Designing a minibinder against human NLRP4

Aromatic side chains are favorable to bury, whereas charged ones give up their water reluctantly. The helical site considered here, on human NACHT, LRR and PYD domains-containing protein 4 (NLRP4), presented both kinds to a 73-residue minibinder. All structures and binding changes below were computed, not measured.

Target sequence: GSMAASFFSDFGLMWYLEELKKEEFRKFKEHLKQMTLQLELKQIPWTEVKKASREELANLLIKHYEEQQAWNITLRIFQKMDRKDLCMKVMRERTGYTKTYQAHAKQKFSRLE

Starting binder: DEEDKEEERRLVRLKDSLMALRRKLRAQLAKSTDEEEREEIKAQLKQVKAQGLEAYREYLRLQAKMAMRAAQQ

Predicted starting complex, target first:
């Protein structure tokens, strides 16, 4: 269900943020600020982002943008940071779950009953 | 099925345990000034990370399995 998926989504996101070195994580936060402005997305207060640990930032991203958008934003930032290796890792490791889950959700909603 | 629900609960407990351990180790690292102790804590954090990623992958596979079963019914 959505509660169980939400419970694990920030957990998963946190571990990919763990792949960033300390300086890379600081740059991730700066890219987040710039990218969400450029995409005209609701801003997470900079004071919260700046002080956030990787665990806290993963939680903030899911809370503010929900799962799909949070992962999309994260992947875009990884690309901008020249970390295509992380983009490919995320896509490879999540593709089966995401596509299967999205397909089943669409199937349920589009068919009566 | 009940077997899958039990596995999901196990994974949630594992996640909670790994997160608690990670927080403890990070707190210890923040206070530590001994190089040997710091390297030991970092090694433990690396192990927790590996276990965490595996737990997350197991969770994704379980969710896909449960979704496939529901679609077949």
């Amino acid at each position: 269900g959505s509660m169980a998926a939400s419970f694990f989504s920030d957990f998963g996101l946190m571990w990919y943020l763990e792949e960033l070195k300390k300086e890379e994580f600081r740059k991730f936060k700066e890219h987040l600020k710039q990218m969400t402005l450029q995409l005209e997305l609701k801003q997470i207060p900079w004071t919260e982002v700046k002080k956030a640990s990787r665990e806290e930032l993963a939680n903030l991203l899911i809370k503010h943008y929900e799962e799909q958008q949070a992962w999309n934003i994260t992947l875009r930032i990884f690309q901008k940071m020249d970390r295509k290796d992380l983009c490919m890792k995320v896509m490879r490791e999540r593709t089966g779950y995401t596509k299967t889950y999205q397909a089943h959700a669409k199937q349920k909603f589009s068919r009566l009953e | 099925d009940e077997e899958d629900k039990e596995e999901e609960r196990r994974l949630v407990r594992l996640k909670d345990s790994l997160m608690a351990l990670r927080r403890k180790l990070r707190a210890q690292l923040a206070k530590s000034t001994d190089e040997e102790e710091r390297e030991e804590i970092k090694a433990q954090l690396k192990q927790v990370k590996a276990q965490g990623l595996e737990a997350y992958r197991e969770y994704l596979r379980l969710q896909a399995k449960m979704a496939m079963r529901a679609a077949q019914q």

Each design was made from the best one so far, called the parent sequence, and compared with it. All mutations were in the binder.

The first design, A71F, enlarged a helix 2 alanine that had no steady target contact. Against the parent sequence, predicted binding was equivalent. The ring reached target A105 and K108, apparently to little benefit, and was not kept.

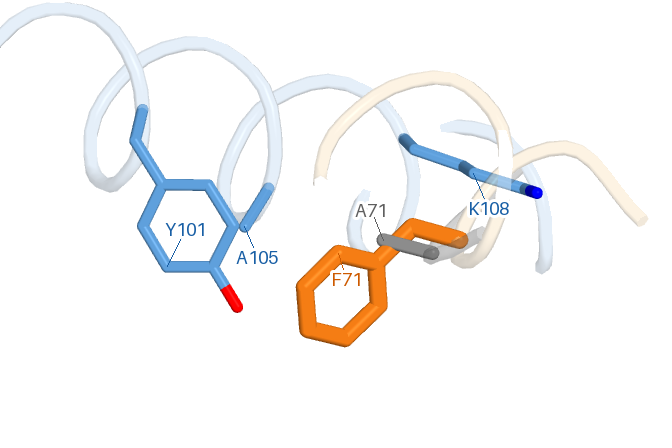
A71F near target Y101, A105 and K108, with the old side chain gray, the new one orange and target residues blue. Only one of the repeated predictions is pictured each time, with dashes for its possible hydrogen bonds; only those that persist from model to model count as bonds in the text.

Y56A/R57H changed two helix 2 residues. The tyrosine had rested against target F8, F11 and G12 and hydrogen-bonded to R94, while the arginine had paired with target E93. Taken together, the mutations appeared to disfavor modelled binding. The binder could not be placed reliably, and either the lost ring or the lost charge could have been responsible.

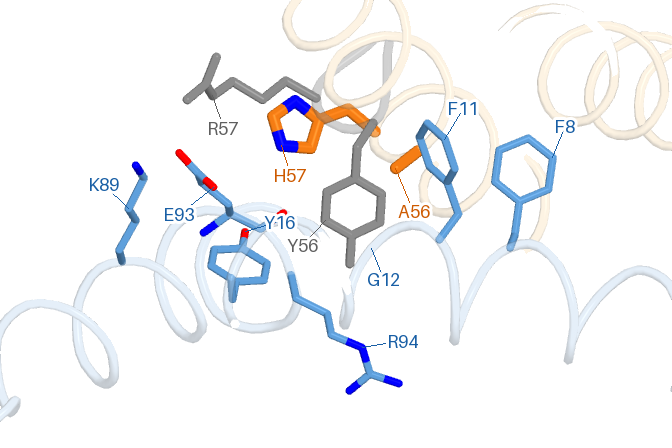
Y56A/R57H beside target F8, F11, G12, E93 and R94.

V12Q/L53G replaced a helix 1 valine touching target F8 and a helix 2 leucine touching target W15. The pair merited a look because it hardly moved predicted binding. Glutamine still met F8, while glycine only grazed W15, suggesting that neither original side chain was essential. The parent sequence stayed.

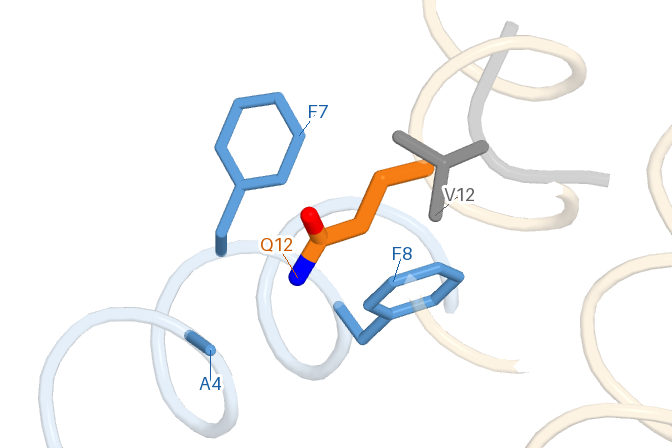
V12Q beside target A4, F7 and F8.

In helix 1, K15A/D16N altered a lysine lying against target F8 and F11 and an aspartate without a steady partner. With these mutations, the binder was predicted to bind more tightly. Alanine fitted against target F7, F8 and F11, and asparagine reached F7. Binder V12, V48 and A55 gained contacts with target A4, W15 and F11, respectively, although binder Y56 left target F8. Removing charge beside the aromatic rings probably eased their burial. Both mutations were carried forward.

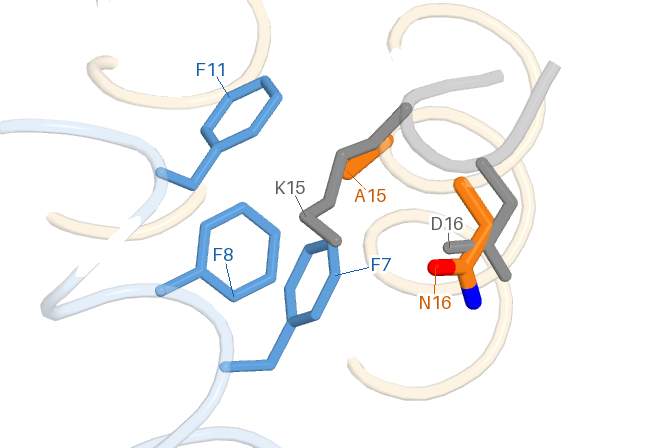
K15A/D16N beside target F7, F8 and F11.

Y59L replaced a helix 2 tyrosine that touched target F8. In simulations of the complex, this variant was predicted to bind far less favorably than the parent sequence. No dependable arrangement emerged. Leucine, though hydrophobic, may have lacked the reach and flat face of the ring.

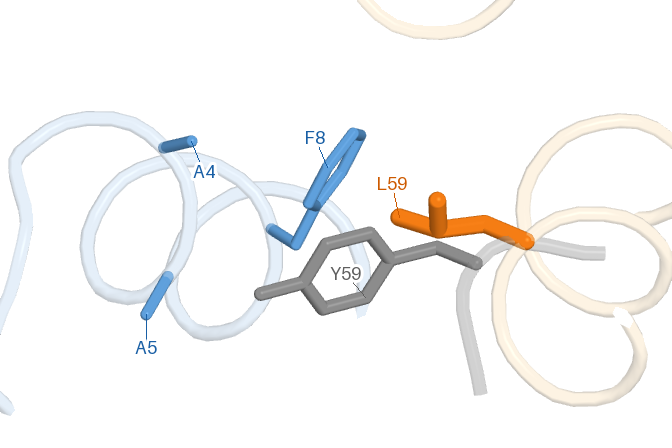
Y59L beside target A4, A5 and F8.

K49N/Y59I changed that tyrosine along with a helix 2 lysine, which lay against target W15 and formed a salt bridge with E19. Compared with the parent sequence, predicted binding was far weaker. The binder's position was uncertain. The result fitted a need for the ring, but the shortened, uncharged replacement for lysine could also have contributed.

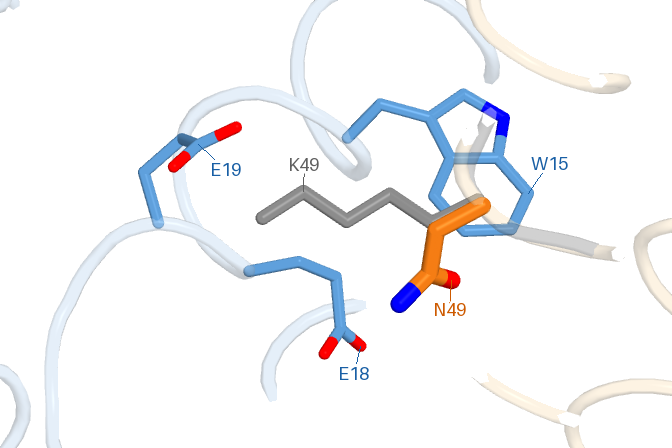
K49N, overlaid on the parent sequence's pose, beside target W15, E18 and E19.

L11Y replaced a helix 1 leucine resting on target F8. Taken on its own, it appeared to disfavor computed binding. Tyrosine still touched F8, but binder V48, K49 and L53 lost packing against target W15, E19 and Y16, respectively. The larger side chain may have disturbed how helix 2 sat.

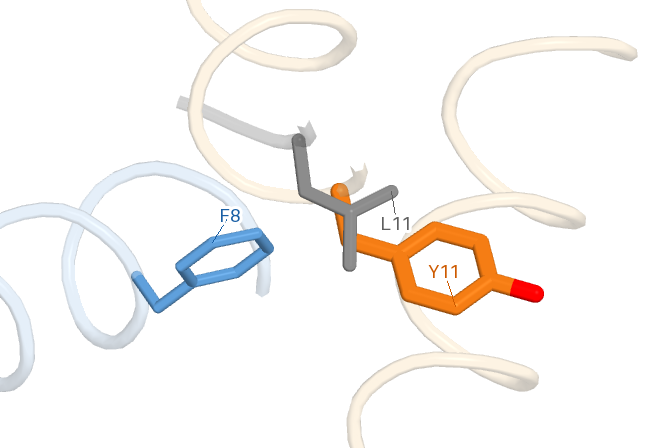
L11Y beside target F8.

K49I/A64S altered the lysine contacting target W15 and E19 and a helix 2 alanine touching target Y101. This design deserved attention because it greatly impaired predicted binding. It gave no trustworthy contacts to inspect. Isoleucine could not supply a salt bridge and serine added polarity beside a ring, but their effects were not separated.

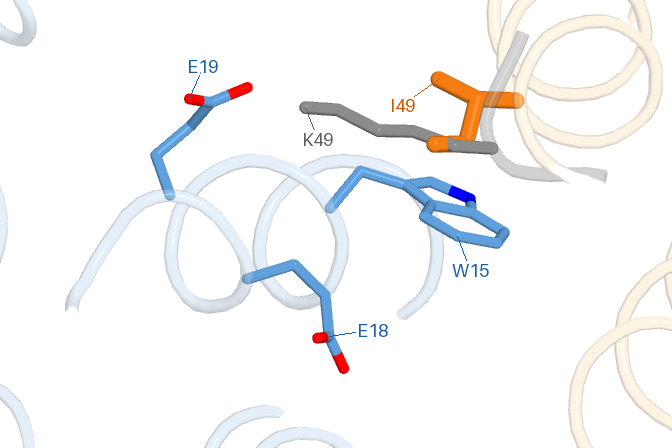
K49I beside target W15, E18 and E19.

K49R/Q63E changed the same lysine, still against target W15 and E19, and a helix 2 glutamine with no lasting contact. With this pair, the modelled binder appeared to hold the target more tightly. Arginine kept the lysine's contacts and added packing and a backbone hydrogen bond with target E18, while glutamate merely brushed target A5. Binder M19 also reached target W15, and binder R22 and R26 gained packing and a salt bridge, respectively, with E18. Arginine's longer reach and extra hydrogen-bond donors offered a plausible explanation, though neither mutation was tested alone. Both were kept.

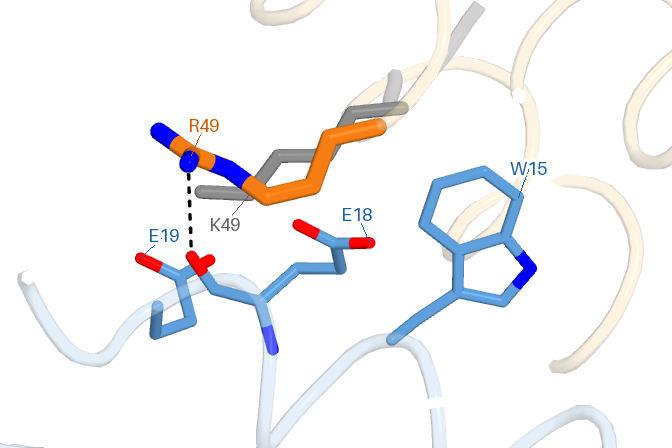
K49R beside target W15, E18 and E19.

A15K restored lysine where alanine had sat against target F7, F8 and F11. In the simulated complex, the variant was predicted to bind less favorably than the parent sequence. Lysine touched the same rings, but the recently gained contacts of binder M19, R22 and R26 disappeared, and binder R49 approached the like charge of target K89. This reversal isolated position 15, suggesting that a small, uncharged residue there let the binder seat better.

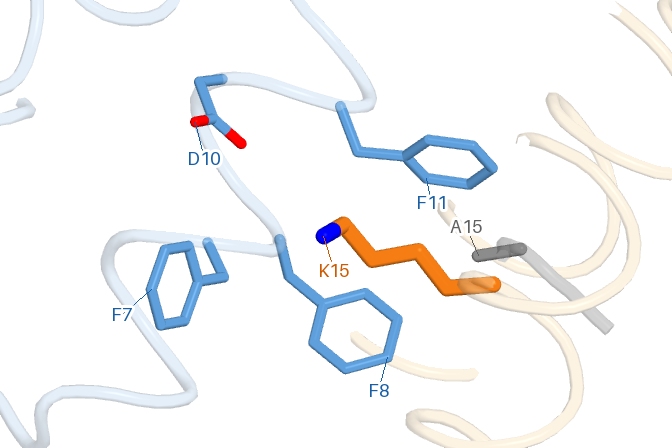
A15K beside target F7, F8, D10 and F11.

R22Y replaced a helix 1 arginine that contacted target M14, W15 and E18 and formed salt bridges with E18 and E55. Relative to the parent sequence, predicted binding was stronger. Tyrosine retained the packing and hydrogen-bonded to E18, although binder M19 lost target W15. A ring with a polar tip may have suited this partly hydrophobic spot better than a full charge. The mutation joined the parent sequence.

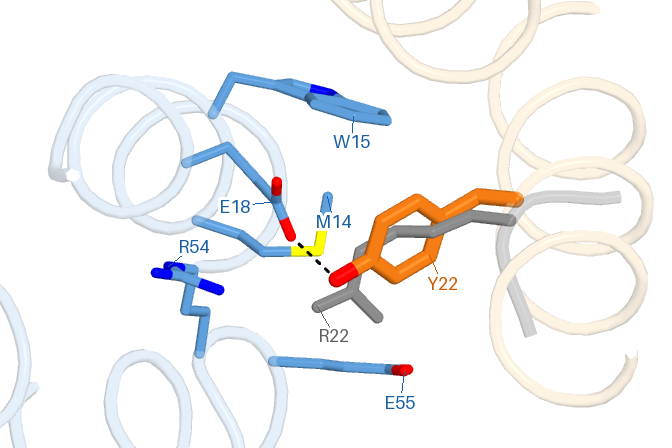
R22Y beside target M14, W15, E18, R54 and E55.

M19D/R57L changed a helix 1 methionine nestled against target F11, M14 and E55, and the helix 2 arginine paired with target E93. Taken as a pair, the mutations appeared to disfavor modelled binding strongly. No reliable complex resulted. Aspartate would have put a negative charge beside hydrophobic residues and E55, while leucine would have removed a salt bridge, and either could have been costly.

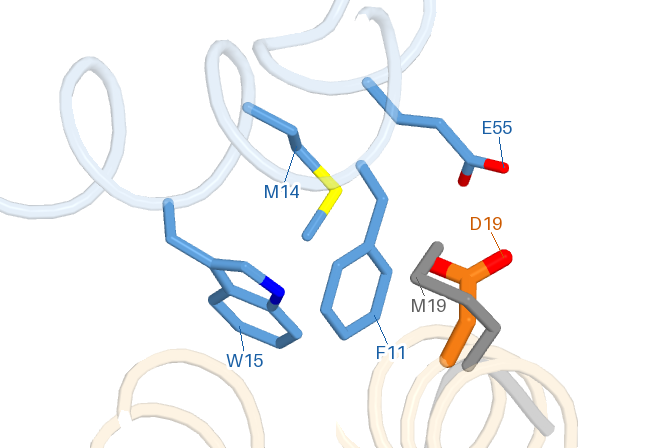
M19D, overlaid on the parent sequence's pose, beside target F11, M14, W15 and E55.

E8G/L11I altered helix 1 residues that touched target A4 and F8, respectively. It was worth examining because it impaired predicted binding. Glycine made no steady contact, isoleucine stayed on F8, and binder V12 moved from target A4 to F8. Lost packing or glycine's poor helix-forming tendency might have mattered, as might isoleucine's different branching.

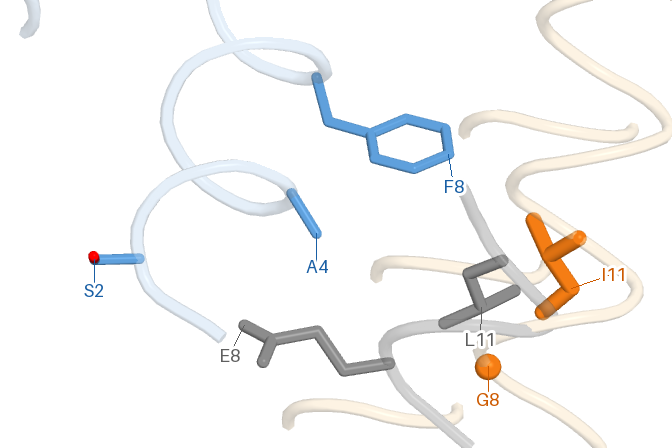
E8G/L11I beside target S2, A4 and F8.

R26K exchanged a helix 1 arginine that paired with target E18 while lying near the positive charge of target R54. With lysine, the binder was expected to bind about as tightly. Both the salt bridge and the like-charge neighbor remained, so the two side chains seemed interchangeable here. The parent sequence kept arginine.

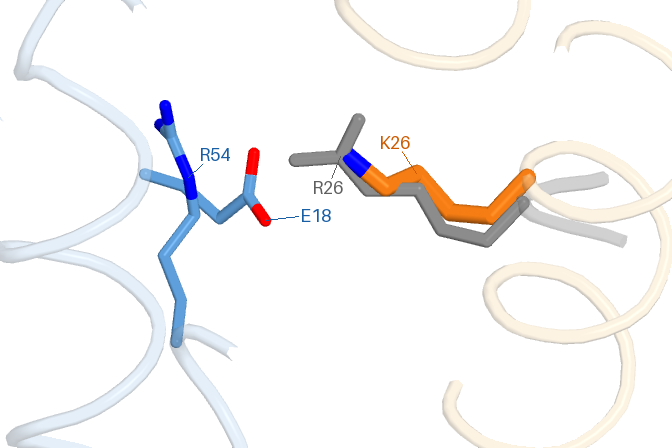
R26K beside target E18 and R54.

L53F replaced the helix 2 leucine that now touched target W15 and Y16. In simulations, this variant was predicted to bind more favorably than the parent sequence. Phenylalanine kept both contacts and extended to target E19 and K89. The broader packing presumably outweighed binder R57 nearing the like charge of K89 and binder M68 leaving target H104. The mutation was carried forward.

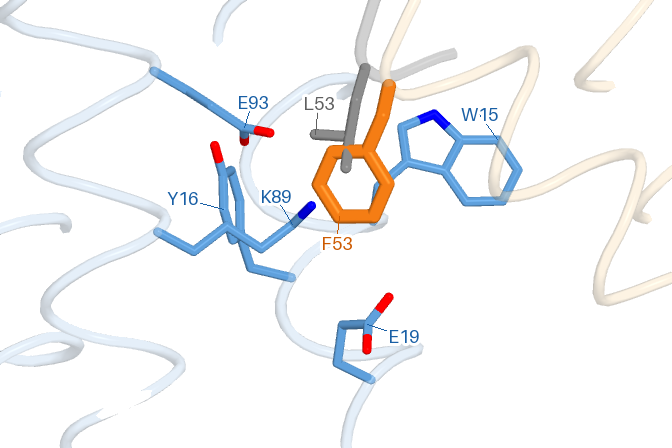
L53F beside target W15, Y16, E19, K89 and E93.

G52Y added a ring where a helix 2 glycine had only skimmed target F11 and W15. Against the parent sequence, computed binding was far weaker. Tyrosine contacted target F8, F11 and W15 and hydrogen-bonded to the F8 backbone, but the binder shifted. Its E8, L11 and A15 lost their packing against target A4, F8 and F11, respectively. The ring probably needed more room than the interface offered.

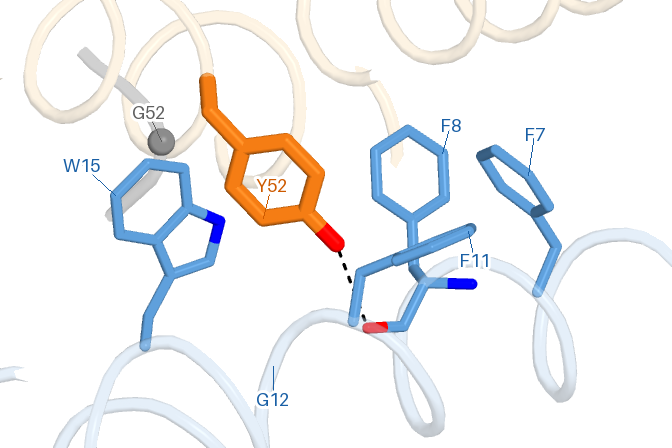
G52Y beside target F7, F8, F11, G12 and W15.

The best design overall combined K15A/D16N/R22Y/K49R/L53F/Q63E. It had a confidently modelled interface and was predicted to bind far better than the starting binder.

Final binder: DEEDKEEERRLVRLANSLMALYRKLRAQLAKSTDEEEREEIKAQLKQVRAQGFEAYREYLRLEAKMAMRAAQQ

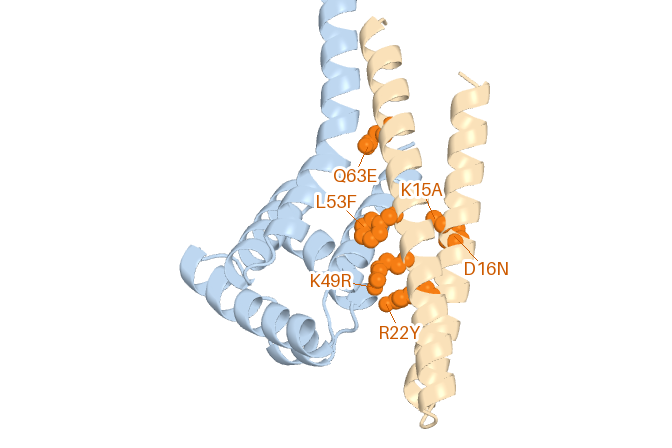
The final complex, with the target pale blue, the binder pale orange and side chains that differ from the start as orange spheres.

Overall, the predictions favored close coverage of target F7, F8, F11 and W15, with polar partners for the nearby glutamates. On binder helix 1, that meant leucine at 11, a small uncharged residue at 15 and tyrosine at 22, with either arginine or lysine at 26. On helix 2, they favored phenylalanine over leucine at 53, tyrosine at 59 and glycine at 52. Support for binder N16, M19, R49, Y56 and R57 came from paired mutations and was less certain, but it pointed to hydrophobic packing at 19 and 56 and positive charges facing target E19 and E93. The predictions argued against bulky rings at binder positions 11 and 52, an aliphatic replacement at 59, and charge at 15 or, probably, 19.